The target was an integron-associated effector binding protein domain-containing protein from Tumebacillus, possibly a single domain of it. Its site consisted mainly of β-strands and neighbouring loops.

Target sequence: MNSSIDFSLFAGQIVNSVEFDNLSSHLKFSYGALHIECFWRVRTREYILYGKYDAEALPRLRQDLMGCTVTAVLHREFPSDLTVELRDDLYLEVICSSTLSDNWQLTRPDGFYLVASPSGRYTFWEPELKIDIAEDT

Starting design, a 78-residue minibinder: MKLTKAQAERRTEATLAIHSALRKLDRGELTVDDVKEVVAGFGPELADVAERVLDNHRDHMSAEDYEEIKAFVRELAQ

Predicted starting complex, target first:
Amino acid sequence: MNSSIDFSLFAGQIVNSVEFDNLSSHLKFSYGALHIECFWRVRTREYILYGKYDAEALPRLRQDLMGCTVTAVLHREFPSDLTVELRDDLYLEVICSSTLSDNWQLTRPDGFYLVASPSGRYTFWEPELKIDIAEDT
Amino acid sequence: MKLTKAQAERRTEATLAIHSALRKLDRGELTVDDVKEVVAGFGPELADVAERVLDNHRDHMSAEDYEEIKAFVRELAQ
């Protein structure tokens, strides 16, 4: 069962950056960011391709996601798992797996802020601002 | 509100960093002064972001800590 949160502004965004350390991965989109501290996996419709703990998973995540277009974001009401659908049959699934720290966070400059809490529930703050991004090169 | 791409990214960075600092304060891993330093590092331009993140976190902190940080954020915004 998916939550009723409106993710439509993520559709069409481009993955501009994939950075990571020992504990977390941080994806920057053209208009937002996803911070992951829990388990994640990449799949197609038919196969799981790899996940957080596989060898070379982080370099592979960067290789596969950089420059990709987000086509949809799906959010499960409970547990608060997140699916980022990408062009070319790729799905990044972010799986709530911690009771001790936040699992993941999704944010936009307009104030959209969604936090998957340690309990597997979430807190959501609606966007409050209209933001126009100035064109640049 | 018009922003450059860099300014928009800075707003998302501030949201994440300040929320993380407040969660660490909850766990006793940071002090109130440490949280103020994180907020100060983003500067007055992002004081609106800091105030919003703080207000959204209010129910998870003591009234004393909330009021101290809120006063700091408001002074930064001046």

The binder paired its first strand with target Lys130, Asp132 and Ala134, and also met the site through helices 1 and 3. Each step made one swap in the incumbent, the best design so far. All structures and binding outcomes were predicted, not measured.

## Step 1: position 52

The helix 3 swap p.Arg52Tyr ranked far worse than the start. Arginine had formed a salt bridge with target Glu128 and hydrogen bonds to the backbone of Gly111 and Glu126. The variant could not be placed reliably, perhaps because neutral tyrosine could not replace that network.

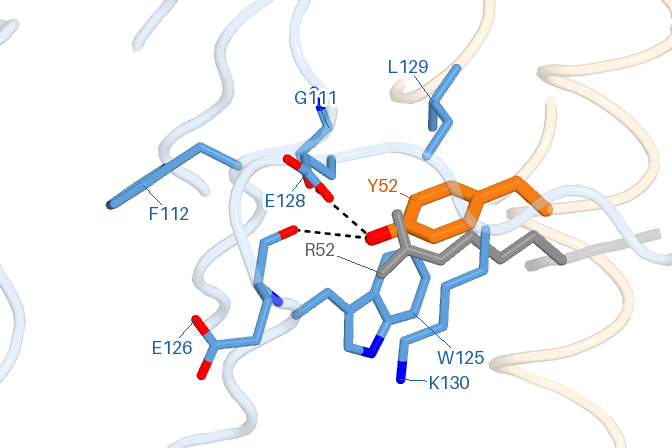
Close-up of p.Arg52Tyr, with the old side chain gray, the new one orange and target residues, including Gly111, Glu126 and Glu128, blue. Only one of the repeated predictions is pictured each time, with dashes for its possible hydrogen bonds; the description keeps to bonds found in a majority of the models.

## Step 2: position 20

In helix 1, p.Ser20Arg ranked better and became the incumbent. Serine had made no consistent contact, whereas arginine lay against target His35 and formed a salt bridge with Glu37. Its reach and charge probably outweighed the loss of binder Leu16's contact with target Thr107.

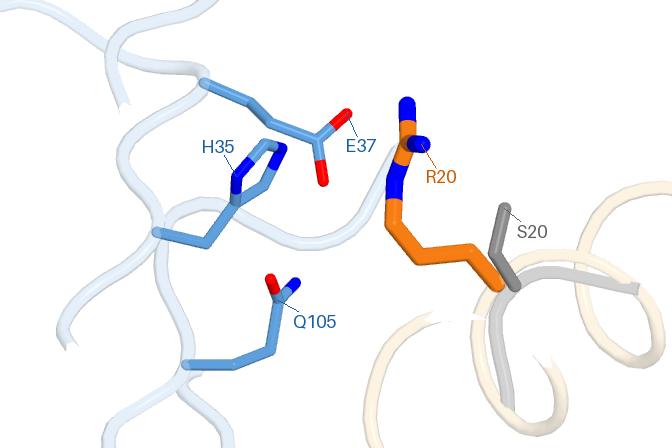
The swap p.Ser20Arg beside target His35, Glu37 and Gln105.

## Step 3: position 8

With p.Ala8Leu in helix 1, the design was predicted to bind far more tightly, and the swap was kept. Alanine had touched only target Pro109; leucine also reached Tyr31, Ile131 and Ile133, apparently filling a hydrophobic pocket. Binder Thr12 gained contacts with target Gly32 and Ala33, and binder Leu16 returned to target Thr107.

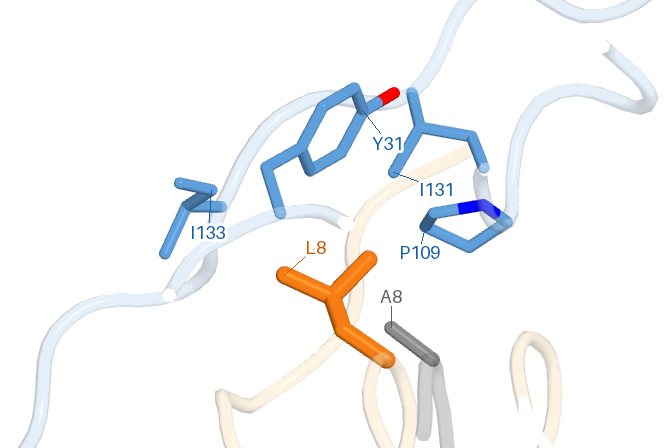
The swap p.Ala8Leu among target Tyr31, Pro109, Ile131 and Ile133.

## Step 4: position 16

The helix 1 swap p.Leu16Val ranked far worse than the incumbent. Leucine had rested on target His35, Gln105 and Thr107, while valine met only Lys28. The shorter, β-branched side chain probably could not span the same strand surface.

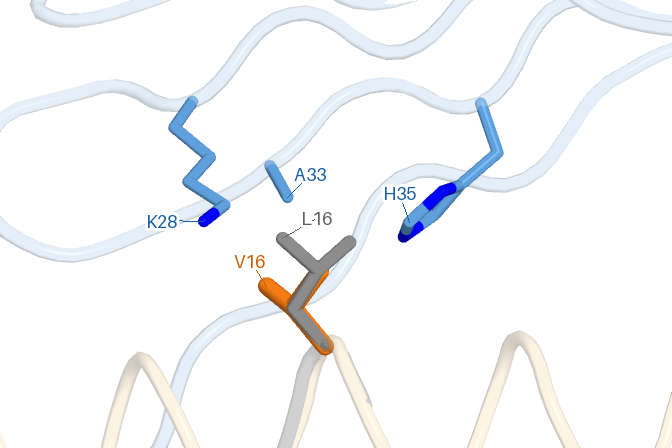
The swap p.Leu16Val near target Lys28, Ala33 and His35, with the old binder laid onto the new pose.

## Step 5: position 8

Predicted binding was far weaker with p.Leu8Phe. Leucine had fitted among target Tyr31, Pro109, Ile131 and Ile133, but no dependable arrangement emerged for the variant. The pocket that favored leucine over alanine may have been too tight for a rigid ring.

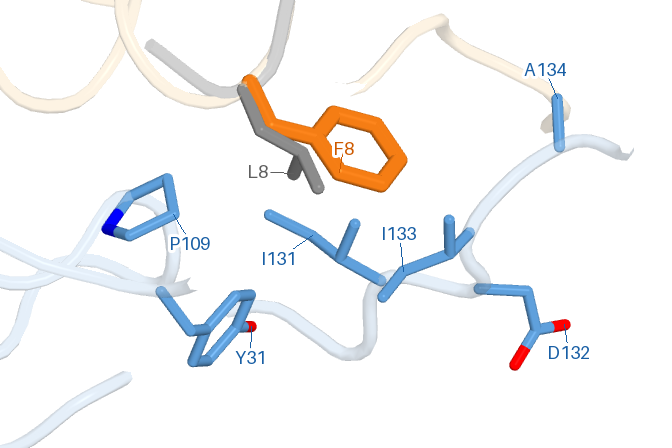
The p.Leu8Phe variant laid onto the earlier pose, near target Tyr31, Pro109, Ile131 and Ile133.

## Step 6: position 12

In helix 1, p.Thr12Val ranked far worse. Threonine had sat against target Gly32, Ala33 and Thr107; with valine, the binder's placement was uncertain. The two residues are similar in size, suggesting that the hydroxyl mattered, although the contacts showed no hydrogen bond to explain this.

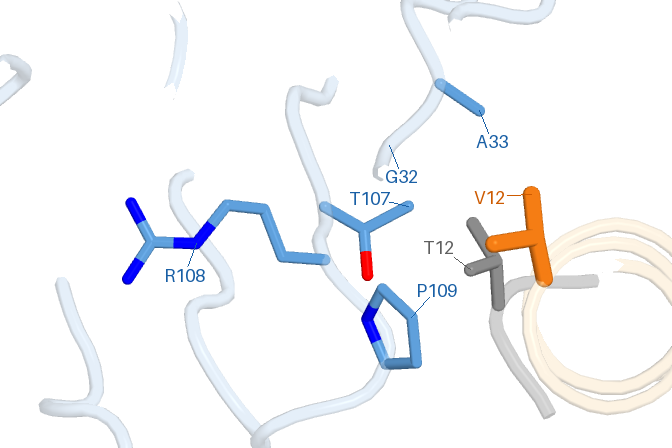
The swap p.Thr12Val beside target Gly32, Ala33 and Thr107.

## Step 7: position 56

The helix 3 swap p.Asn56Tyr ranked about the same and was not kept. Asparagine had touched target Trp125 and made a backbone hydrogen bond with it. Tyrosine still touched Trp125 but hydrogen-bonded to Glu128 instead, apparently an even trade.

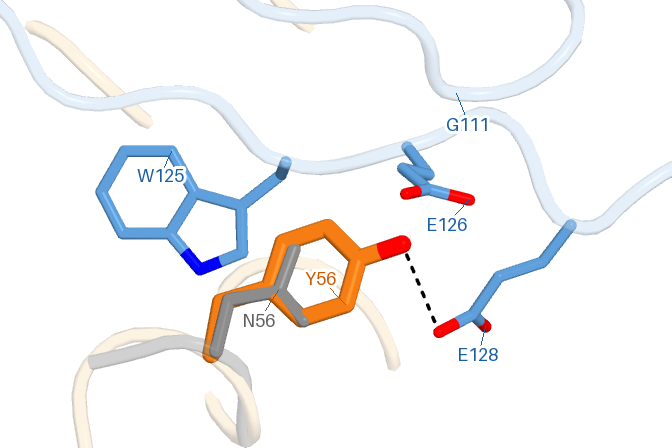
The swap p.Asn56Tyr near target Trp125 and Glu128.

## Step 8: position 16

The p.Leu16Gln variant was predicted to bind far more weakly. Leucine's seat on target His35, Gln105 and Thr107 gave way to an uncertain complex. Glutamine had enough length, so its polar amide was the likelier problem.

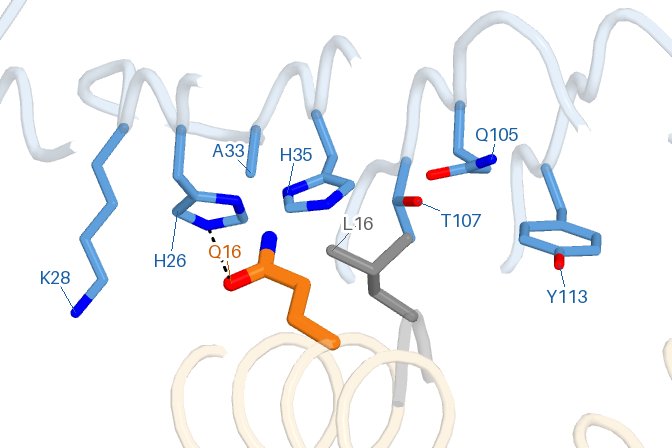
The swap p.Leu16Gln with target His35, Gln105 and Thr107.

## Step 9: position 9

With p.Glu9Trp in helix 1, the design ranked far worse. Glutamate had formed a salt bridge with target Lys28. Tryptophan touched Lys28 and Asn16 but offered no charge, and binder Thr12 and Leu16 both lost target Thr107. The ring probably could not compensate for these losses.

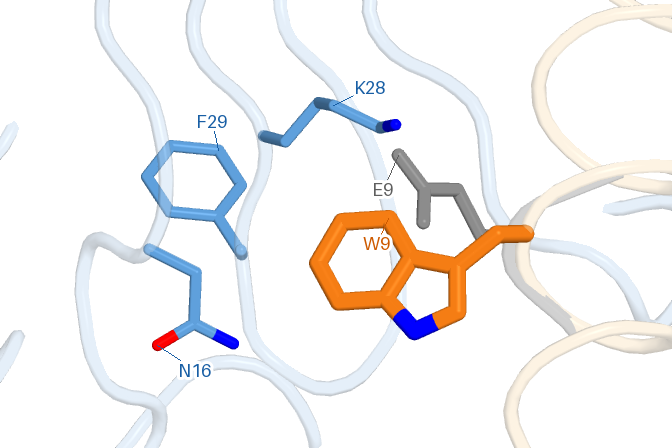
The swap p.Glu9Trp beside target Asn16, Lys28 and Phe29.

## Step 10: position 56

The swap p.Asn56Met ranked far worse. Methionine lay against target Tyr113 and Trp125, but the backbone hydrogen bond vanished, and binder Met1, Glu9 and Thr12 lost packing contacts. Unlike tyrosine, it supplied no replacement polar interaction, which may explain the difference.

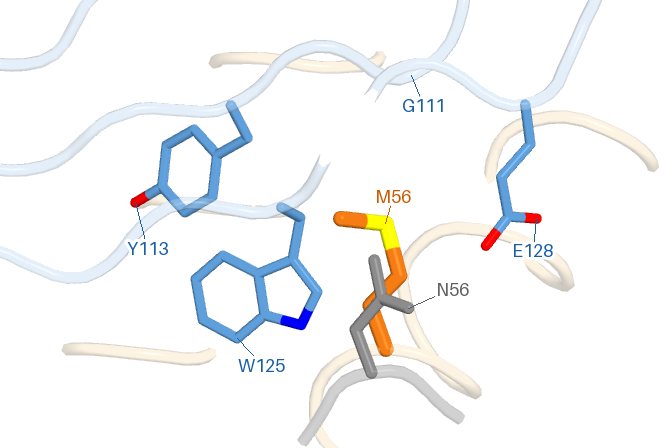
The swap p.Asn56Met near target Tyr113, Trp125 and Glu128.

## Step 11: position 19

In helix 1, p.His19Trp gave far weaker predicted binding. Histidine had nestled against target Tyr113 and Trp125, whereas the variant had no trustworthy placement. The larger indole may have crowded these aromatic neighbours.

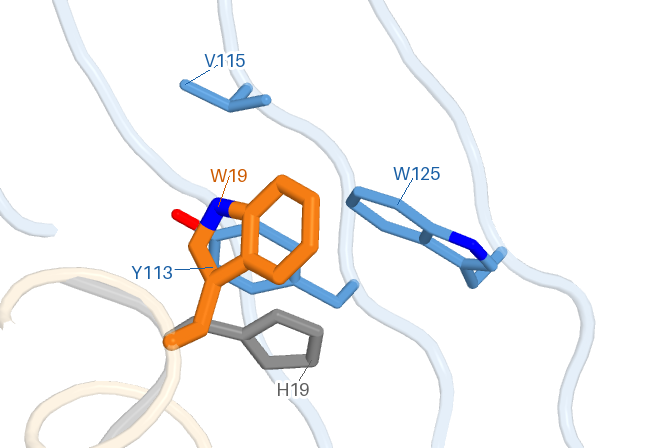
The p.His19Trp variant laid onto the earlier pose, near target Tyr113, Val115 and Trp125.

## Step 12: position 56

The swap p.Asn56Lys ranked better and joined Leu8 and Arg20 in the incumbent. Lysine gave up asparagine's backbone hydrogen bond but stayed against target Trp125 and formed a salt bridge with Glu128. Binder His19 and His57 lost contact with that tryptophan. Charge pairing probably explained lysine's advantage over asparagine, tyrosine and methionine.

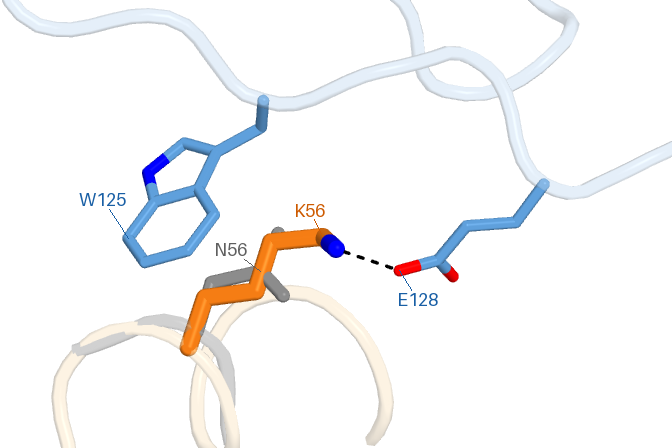
The swap p.Asn56Lys beside target Trp125 and Glu128.

## Step 13: position 13

The helix 1 variant p.Glu13Lys was predicted to bind far more weakly. Glutamate had hydrogen-bonded to target His26 and lain against Lys28; lysine made no lasting contact. Binder Thr12 and Thr15 also lost target Thr107. Repulsion from target Lys28 was a plausible cause.

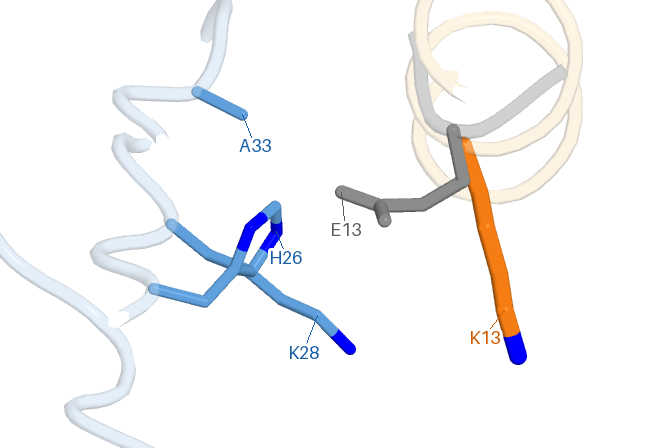
The swap p.Glu13Lys near target His26, Lys28 and Ala33.

## Step 14: position 27

Farther along helix 1, p.Arg27His ranked worse. Arginine had formed a salt bridge with Asp102 in a target loop, which histidine only grazed. Shorter and mostly neutral, histidine probably lacked both the reach and the charge.

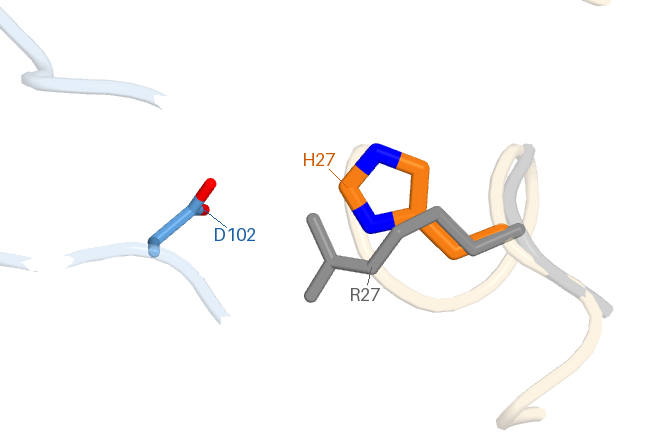
The swap p.Arg27His beside target Asp102.

## Step 15: position 19

With p.His19Phe, the design was predicted to bind more weakly. Phenylalanine kept histidine's contact with target Tyr113 and added Trp125, while binder Lys56 gained hydrogen bonds and binder Arg11 lost target Pro109. These contacts did not readily explain the decline. Together with the tryptophan result, it suggested a preference for a smaller, more polar ring.

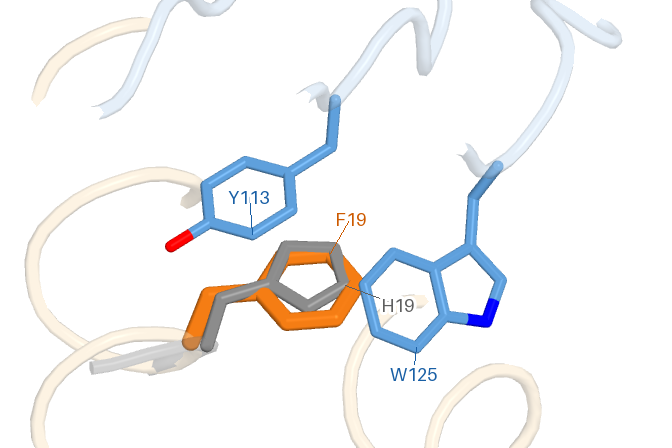
The swap p.His19Phe near target Tyr113 and Trp125.

## Step 16: position 16

The swap p.Leu16Pro ranked worse. Proline retained target Thr107 and reached His26 but lost His35 and Gln105, and binder Glu9 lost its salt bridge. Poorer packing and helix strain may both have contributed, though it was unclear why proline cost less than valine or glutamine.

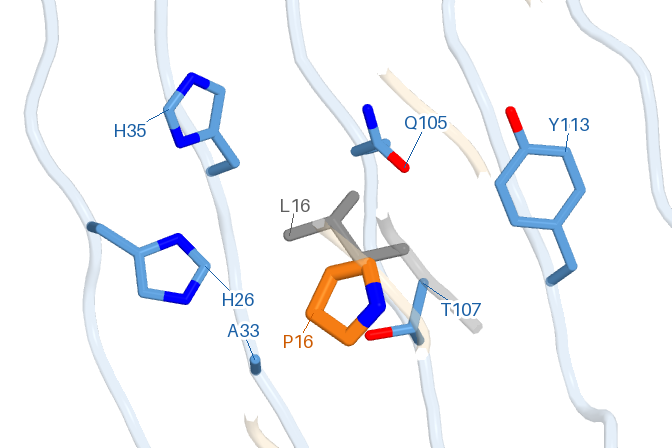
The swap p.Leu16Pro with target His26, His35, Gln105 and Thr107.

## The resulting design

The best design carried p.Ala8Leu/p.Ser20Arg/p.Asn56Lys. It ranked far better than the start, and its interface was predicted with confidence.

Final sequence: MKLTKAQLERRTEATLAIHRALRKLDRGELTVDDVKEVVAGFGPELADVAERVLDKHRDHMSAEDYEEIKAFVRELAQ

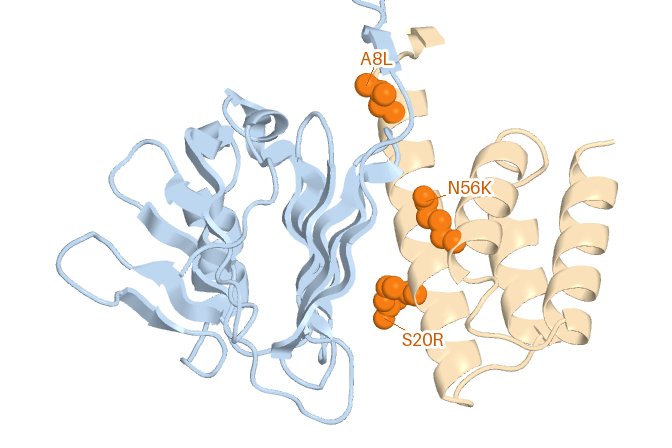
The whole final complex, with the target pale blue, the binder pale orange and side chains that differ from the start as orange spheres.

The predictions favored a binder anchored by backbone pairing of Met1 and Leu3 with target Lys130, Asp132 and Ala134, although no swap tested that strand. Helix 1 carried most of the interface. It did best with leucine at position 8 in the target's Tyr31, Pro109, Ile131 and Ile133 pocket, threonine at 12 against Gly32, Ala33 and Thr107, leucine at 16 across His35, Gln105 and Thr107, and histidine at 19 beside Tyr113.

Around this core, the predictions favored complementary charges. Binder Glu9 and Glu13 faced target Lys28, binder Arg20 paired with target Glu37, and binder Arg27 and the untested Arg23 paired with target Asp102. From helix 3, binder Arg52 and Lys56 met target Glu128. The changes to avoid were an aromatic ring at position 8, larger rings at 19, valine at 12, shorter or polar residues at 16, methionine at 56, and removing or reversing a charge that faced an opposite one on the target.